The target is a DUF6894 domain-containing protein from Methylobacterium.

Target sequence: MARYFFDVHEAHSSIIDHEGVDCAEVSAVSEEALRALCEIAIDNPRKYLDQKLRIIVRDPGDEVVVTASLGLSLAWHAEDADARAA

Starting nanobody, numbered sequentially rather than by an antibody scheme: QVQLVETGGGLVQPGGSLRLSCTASGFDFDIHSMHWVRQAPGKGLEWLSGITGTGKLKFYADSVKGRFTISRDNAKNTLYLQMNSLQPDDTAVYFCAKNTFGRRPSEEAYWGQGTQVTVSS

Predicted starting complex, target first:
């Protein structure tokens, strides 16, 4: 078990994790980072259409061990239900 | 039907401490990140702290790091903010929030009514 630090970065701000969390396995580190990305994005999905959200995980030696990122894209295609004009 | 109710505010002297609570209902509390924000008189909203649904990851704005501690009790659907070493510039209405992160809350966020914290000598 080791303590890992999950820094959150957006286009114009960052939040540094000074507290950290103890993780028993390396897979737990990546799972926590991915879960946090999804939780943040679900609360404001349109914000992440034009910027990336990143979590950078550092170990106790201050070395980066995982970088996880999330970006969303949306493309309209000219067909279907919107052509069903009222 | 999302409801967030903040309590625990009050008047405190500089250097003092307060513990805020936020009781949540109307959604699955334990799978949503929760946040504390504040609004000082005549100022915009300032994000203070966030915590993931499991409570394992906690985040703090530089202005409160080391002084404030966020926590949650998922069995009680309650979010907490322990505030220590309070100073006059911490005077504000404090809100708990669902669906907000960083320094700019979205219009899709849910807010409580807020609780007043006044730090005055």
């Amino acid at each position: 078990m080791a303590r890992y630090f999950f820094d959150v970065h957006e286009a114009h701000s960052s939040i540094i994790d000074h507290e950290g969390v103890d993780c028993a396995e390396v897979s737990a580190v990546s799972e926590e980072a991915l879960r946090a990305l999804c939780e943040i994005a679900i609360d404001n999905p349109r914000k992440y259409l034009d910027q990336k959200l990143r979590i950078i995980v550092r170990d106790p030696g201050d070395e980066v061990v995982v970088t996880a990122s999330l970006g969303l894209s949306l493309a309209w295609h000219a067909e279907d239900a919107d052509a069903r004009a009222a | 039907q999302v409801q967030l109710v903040e309590t625990g505010g009050g008047l405190v002297q500089p250097g003092g401490s307060l513990r805020l609570s936020c009781t949540a209902s109307g959604f699955d509390f334990d799978i949503h990140s929760m946040h504390w924000v504040r609004q000082a008189p005549g100022k915009g909203l300032e994000w203070l702290s966030g915590i993931t649904g499991t409570g394992k990851l906690k985040f703090y704005a530089d202005s409160v790091k080391g002084r404030f501690t966020i926590s949650r009790d998922n069995a009680k659907n309650t979010l907490y903010l322990q505030m220590n070493s309070l100073q006059p510039d911490d005077t504000a209405v404090y809100f708990c929030a669902k669906n907000t992160f960083g320094r700019r809350p979205s219009e899709e966020a849910y807010w409580g009514q807020g609780t007043q914290v006044t730090v005055s000598s």

All structures and outcomes described here were predicted by a model, and none was measured in an experiment.

The first variant was G53A, in the binder's CDR2, where the glycine backbone hydrogen-bonded to E39 on a target helix. The score was essentially unchanged. Alanine kept the bond, and its methyl group apparently added nothing, so the starting design remained the reference, the best design so far.

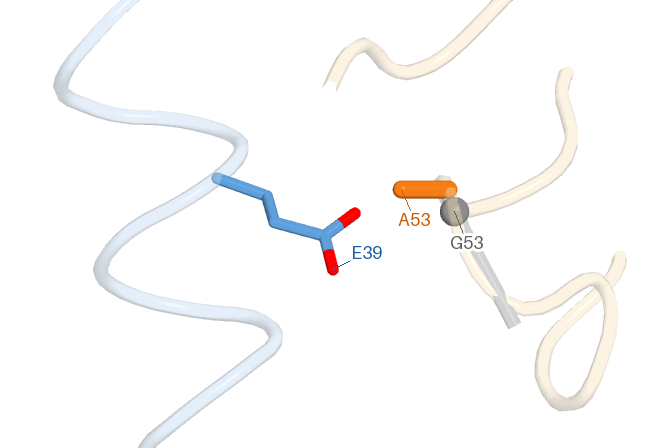
G53A beside target E39, with old side chains gray, new ones orange and target residues blue in the close-ups. In every panel, a dashed line is a polar contact in that particular model; the description keeps to bonds found in a majority of the models.

H32F/T100F/F101E altered CDR1 and CDR3. H32 had grazed target D43, T100 had no stable partner, and F101 had rested against target V8, I15 and I40. This variant outperformed the start in silico and became the reference. E101 lay against target N44 and K47, a plausible setting for an acid, while F32 brushed I42 and D43 and F100 found no partner. Binder I31 gained contact with target I42, binder S33 and T52 gained hydrogen bonds to D43 and E39 respectively, and binder N99 lost its packing on D43. No single replacement could be credited.

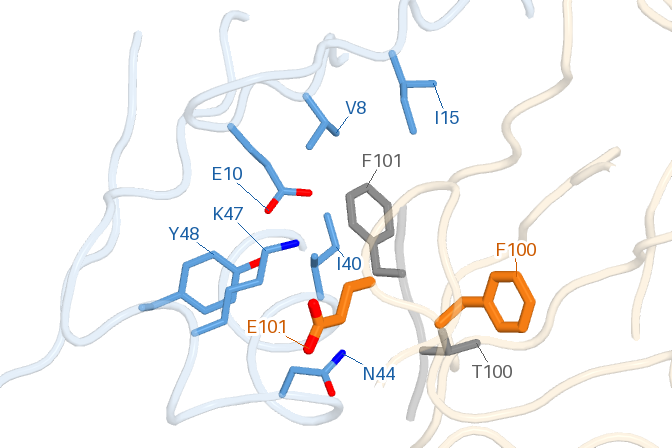
F101E and T100F with target V8, E10, I15, I40, N44, K47 and Y48.

T54S removed a methyl group from a CDR2 threonine that packed against target E39 and hydrogen-bonded to it. The modelled interface improved greatly, and the replacement was carried forward. Serine bonded to E39 through both hydroxyl and backbone, and binder R103 gained contact with target I15. Losing the methyl probably let the loop settle better around the carboxylate.

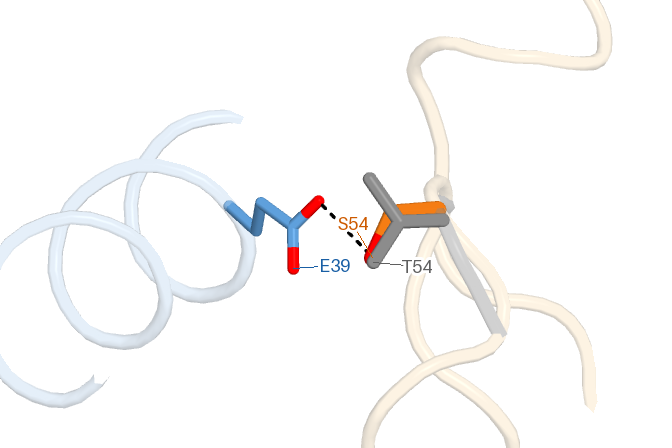
T54S with target E39.

T52R/S54E/L57I replaced two CDR2 residues hydrogen-bonded to target E39, along with a leucine resting on F6 in a target strand. The variant was far inferior by the score. It could not be placed reliably on the target, perhaps because two small hydroxyl groups had given way to long, charged side chains, one of them an acid facing E39.

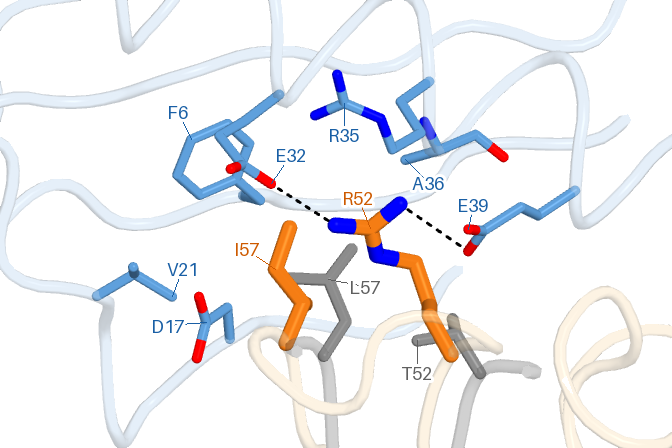
L57I and T52R with target F6, D17, V21, E32, R35, A36 and E39.

F32W enlarged the CDR1 ring that lay against target D43. It was predicted to weaken binding sharply. Tryptophan still lay against D43, so the contacts did not explain the loss.

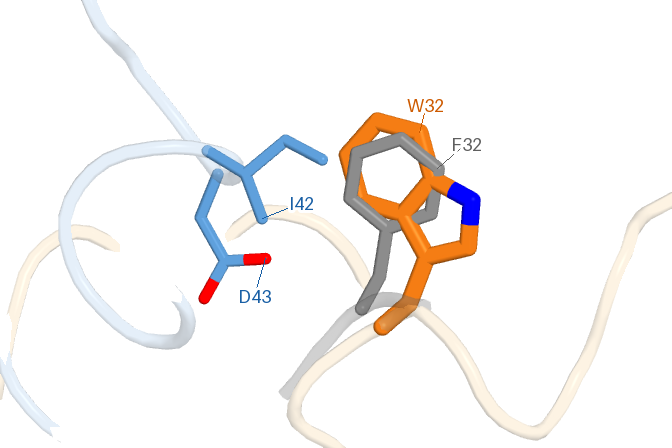
F32W with target I42 and D43.

S33I changed the neighbouring CDR1 serine, which hydrogen-bonded to target D43 through backbone and side chain. The modelled interface deteriorated severely. The binder shifted, and I33 packed against target E39 instead. Binder G53 and S54 gained bonds to target E39 and E32 respectively, but I31 left target I42, and T52 and the S54 backbone lost their bonds to E39. A bulky, nonpolar side chain probably could not take serine's place beside D43.

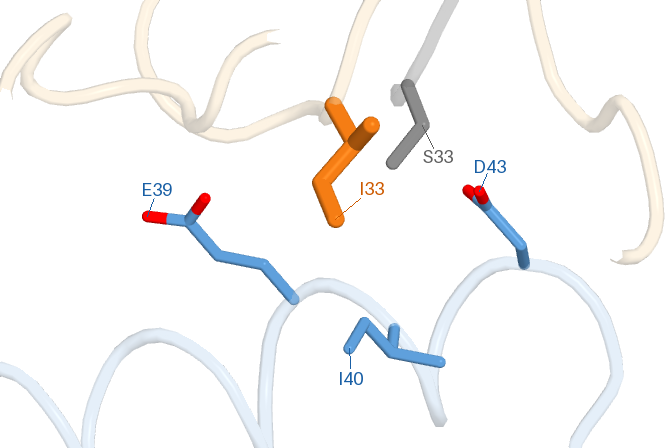
S33I with target E39, I40 and D43.

In CDR3, E101F/R103P replaced a glutamate that hydrogen-bonded to target N44 and touched K47, and an arginine that bonded to the target's S14 backbone and touched I15. The variant underperformed in silico. F101 returned to target V8, I15 and I40, and binder W47 met I15, while P103 made no lasting contact. The added hydrophobic packing apparently did not repay the lost polar contacts, though proline may also have constrained the loop.

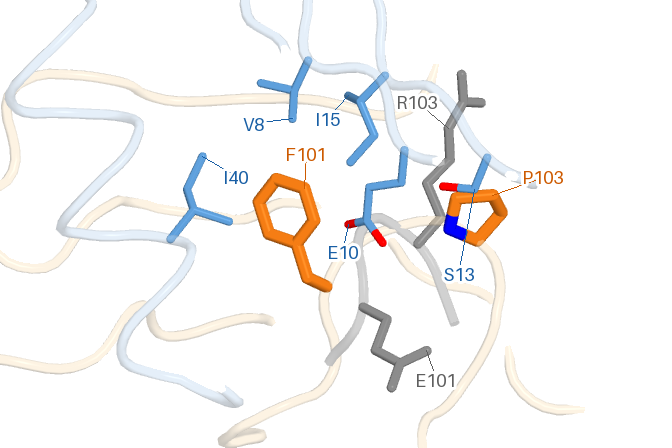
E101F and R103P with target V8, E10, S13, I15 and I40, the old binder laid onto the new pose.

S54D put an acid in place of the serine doubly bonded to target E39. By the score it was far inferior, and no dependable binding geometry emerged. Aspartate lacks serine's hydroxyl donor and would probably repel E39.

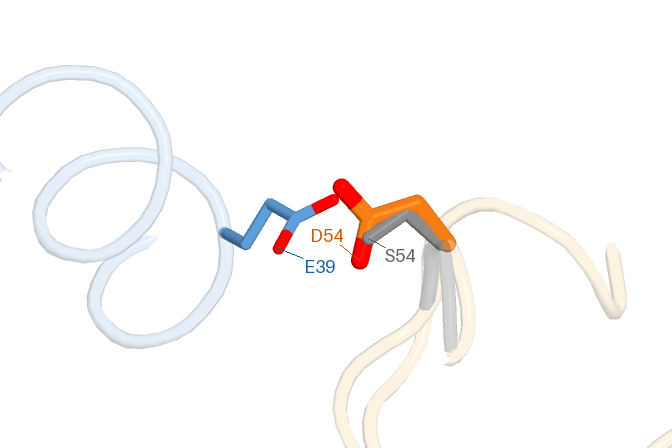
S54D with target E39, the variant laid onto the earlier design's pose.

K56M/N99H/R103S spanned CDR2 and CDR3. K56 had formed a salt bridge with target E32 near the like-charged R35, N99 had grazed target D43, and R103 had held target S14 and I15. Predicted binding weakened greatly. M56 packed against target V21, E32 and A36, H99 still grazed D43, and S103 had no steady partner. Binder F59 and E101 also lost their packing on target D17 and K47 respectively. Removing two positive charges facing an acidic target may have contributed.

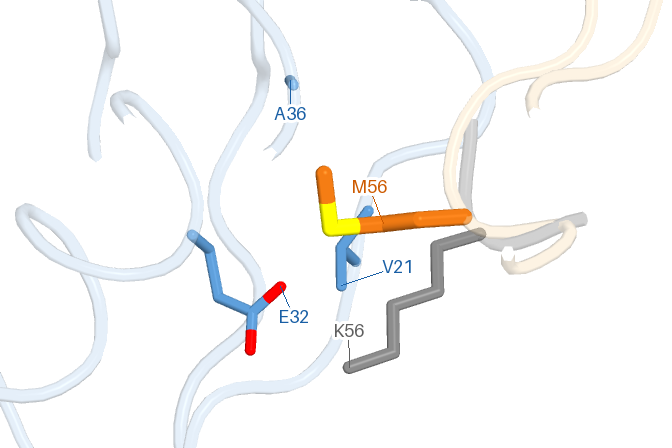
K56M with target V21, E32 and A36.

F32S/S33A/F59L changed both CDR1 partners of target D43 and the CDR2 ring covering target V8, I15 and D17. It underperformed badly in silico. S32 hydrogen-bonded to D43, L59 kept the ring's partners, and binder W47 and G53 gained contacts with target I15 and E39, but A33 only skimmed E39 and D43. Loss of the S33 bonds was a likely cause, although it was not isolated here.

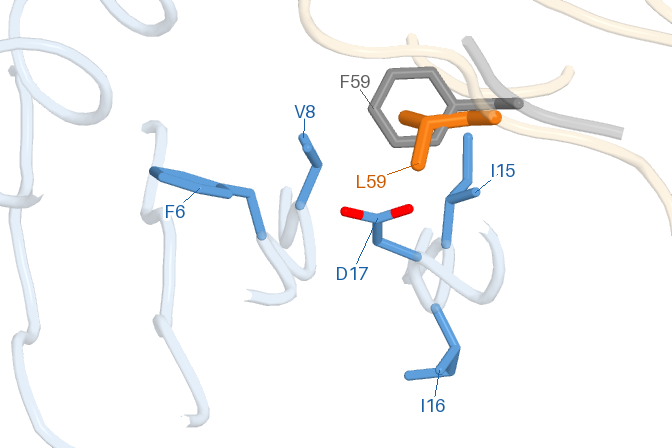
F59L with target F6, V8, I15, I16 and D17.

T52S/S54G/K58T trimmed the two CDR2 residues bonded to target E39 and a lysine lying against E19 in a target loop. The modelled interface deteriorated greatly, leaving no trustworthy pose. Losing the hydroxyl at position 54 and making the loop more flexible may have loosened the hold on E39.

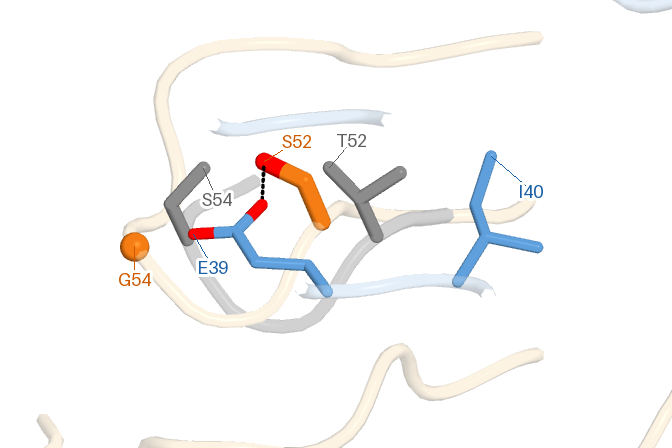
T52S and S54G with target E39 and I40.

S33T added a methyl group to the serine bonded to target D43. The result was inferior by the score. Both hydrogen bonds survived, so the contacts offered no clear reason, though a site too snug for branching would fit with S33I.

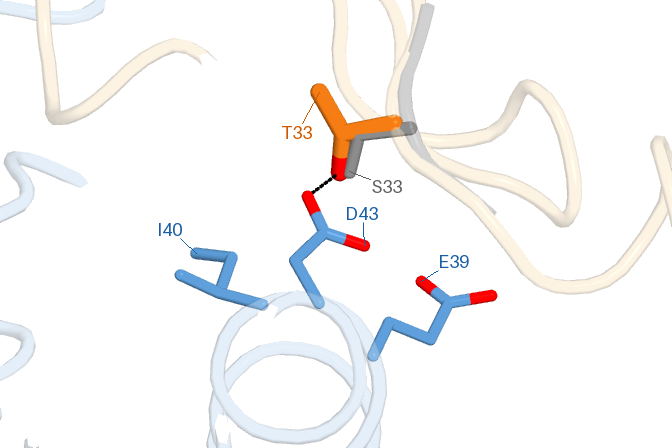
S33T with target E39, I40 and D43.

S33H exchanged the same partner of target D43 for an imidazole ring. Binding was predicted to weaken greatly, and the binder's placement became uncertain. Histidine can donate hydrogen bonds, so its size or shape was the likelier problem.

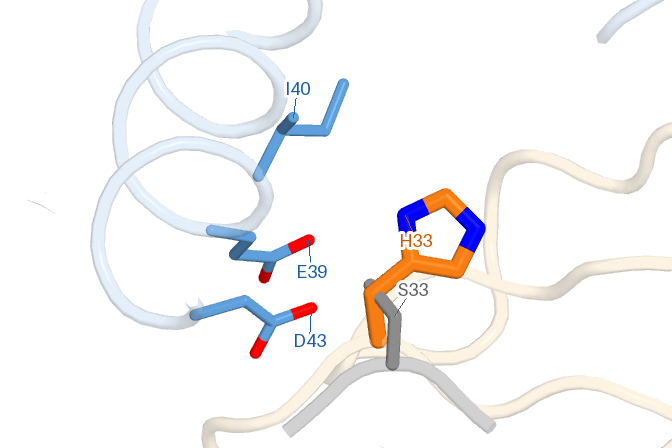
S33H with target E39, I40 and D43.

S54R/F59I/S106G replaced the serine on target E39, the ring on target V8, I15 and D17, and a CDR3 serine just reaching target N44. It underperformed the reference in silico. R54 formed salt bridges with target E32 and E39 and kept the backbone bond, but pressed against the positive R35. I59 retained only I15, and G106 had no stable contact. Binder T52 lost its bond to E39, K56 lost its salt bridge, and L57 moved from target F6 to D17. The new salt bridges seemingly did not offset these losses.

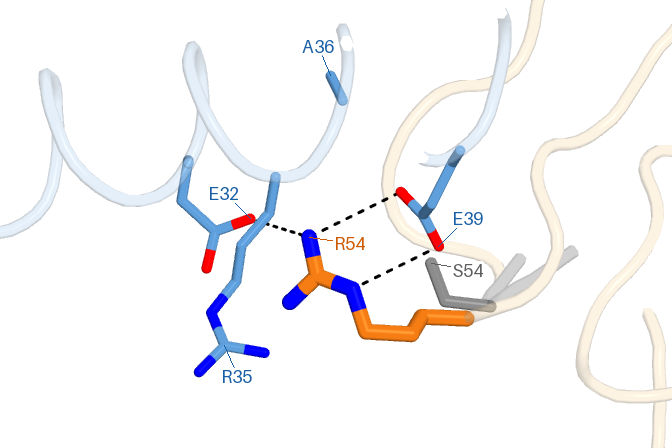
S54R with target E32, R35, A36 and E39.

K56R/P105L changed the lysine paired with target E32 and a CDR3 proline with no lasting target contact. This variant was superior by the score and became the reference. R56 kept the packing and salt bridge with E32, still near target R35, and L105 found no partner. Arginine's broader charged group or a freer CDR3 might have helped, but the contacts did not settle the question.

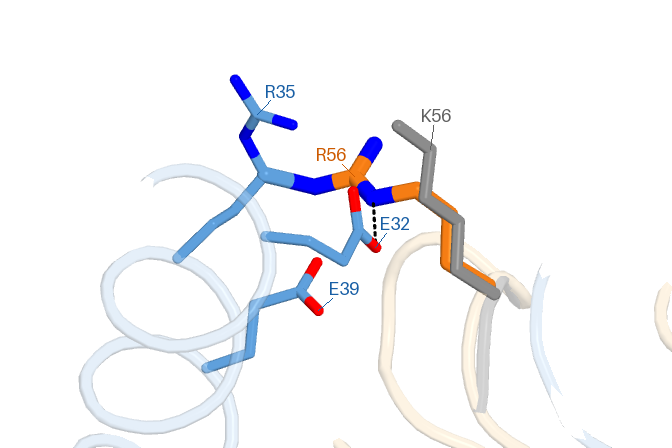
K56R with target E32, R35 and E39.

F32Y/S54G/R56G altered the binder's partners of target D43, E39 and E32, respectively. The modelled interface deteriorated. Y32 packed against target I42, G54 kept only the backbone bond to E39, and G56 scarcely reached target V21 and E32. The missing hydroxyl at position 54 and the lost salt bridge were plausible causes.

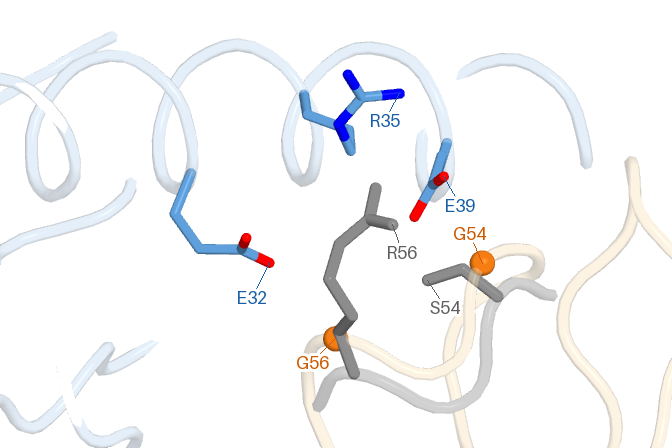
R56G and S54G with target E32, R35 and E39.

F32H/S54T/R56K restored the starting residues at those same contacts with target D43, E39 and E32. It underperformed heavily in silico and gave no reliable pose. This agreed with the earlier preference for serine at position 54. Since the starting design had adopted a pose with all three residues, their effect probably also depended on the altered CDR3.

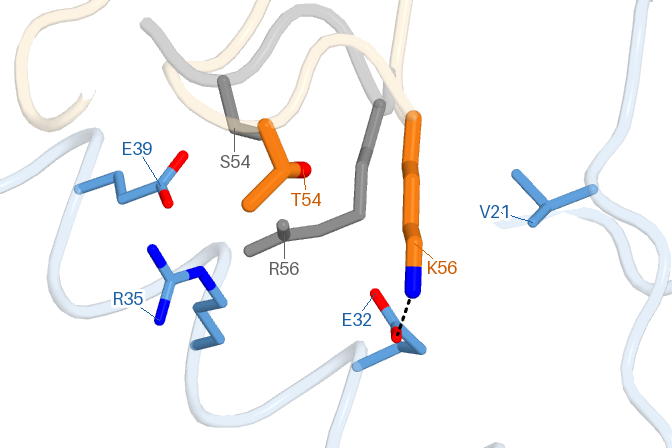
R56K and S54T with target V21, E32, R35 and E39.

S54N/R56Y replaced the serine bonded to target E39 and the arginine paired with target E32. It was predicted to weaken binding severely, and no convincing arrangement was found. Asparagine may have fitted the serine site poorly, and neutral tyrosine could not supply a salt bridge.

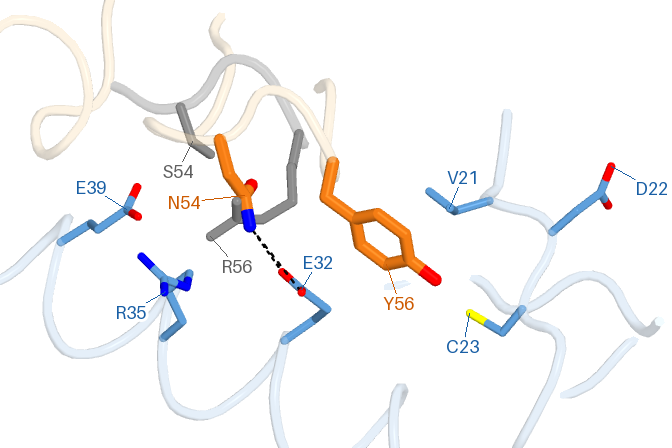
R56Y and S54N with target V21, D22, C23, E32, R35 and E39.

The best design overall carried H32F/T54S/K56R/T100F/F101E/P105L. It was far superior to the start by the score, and its interface was predicted with confidence.

Final sequence: QVQLVETGGGLVQPGGSLRLSCTASGFDFDIFSMHWVRQAPGKGLEWLSGITGSGRLKFYADSVKGRFTISRDNAKNTLYLQMNSLQPDDTAVYFCAKNFEGRRLSEEAYWGQGTQVTVSS

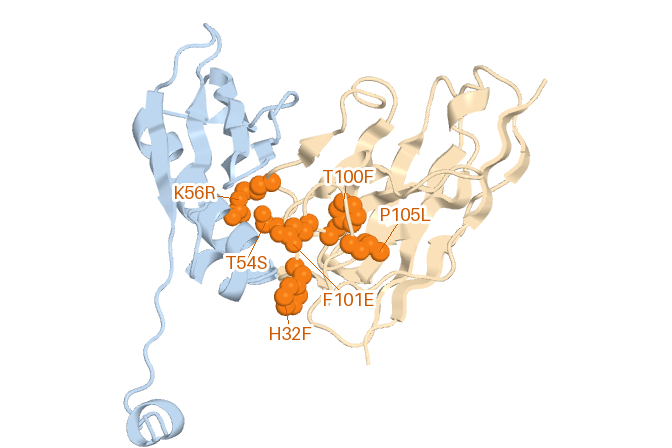
The final complex, with the target pale blue, the binder pale orange and side chains differing from the start as orange spheres.

The predictions favored a binder that met the target's helical acids with small hydrogen-bond donors and a well-placed positive charge. Binder S33 held target D43 and binder S54 held target E39, each through backbone and hydroxyl, with T52 also against E39. Even threonine was inferior at either serine position. Binder position 56 was best left basic to pair with target E32, and arginine was favored when introduced alongside L105.

Around this polar core, the favored design placed hydrophobic I31 and F32 on target I42 and D43, L57 on target F6, F59 on target V8, I15 and D17, and framework W47 on I15. Binder K58 and K65 lay against target E19 and H18, and the acidic binder E101 formed a salt bridge with target K47. Most of these outer positions were changed only in combination or not at all, so their preferences were less certain.

The predictions argued against enlarging binder position 33, placing an acid at 54 or tryptophan at 32, and against the combinations that removed the hydroxyl at 54, the charge at 56 or the ring at 59.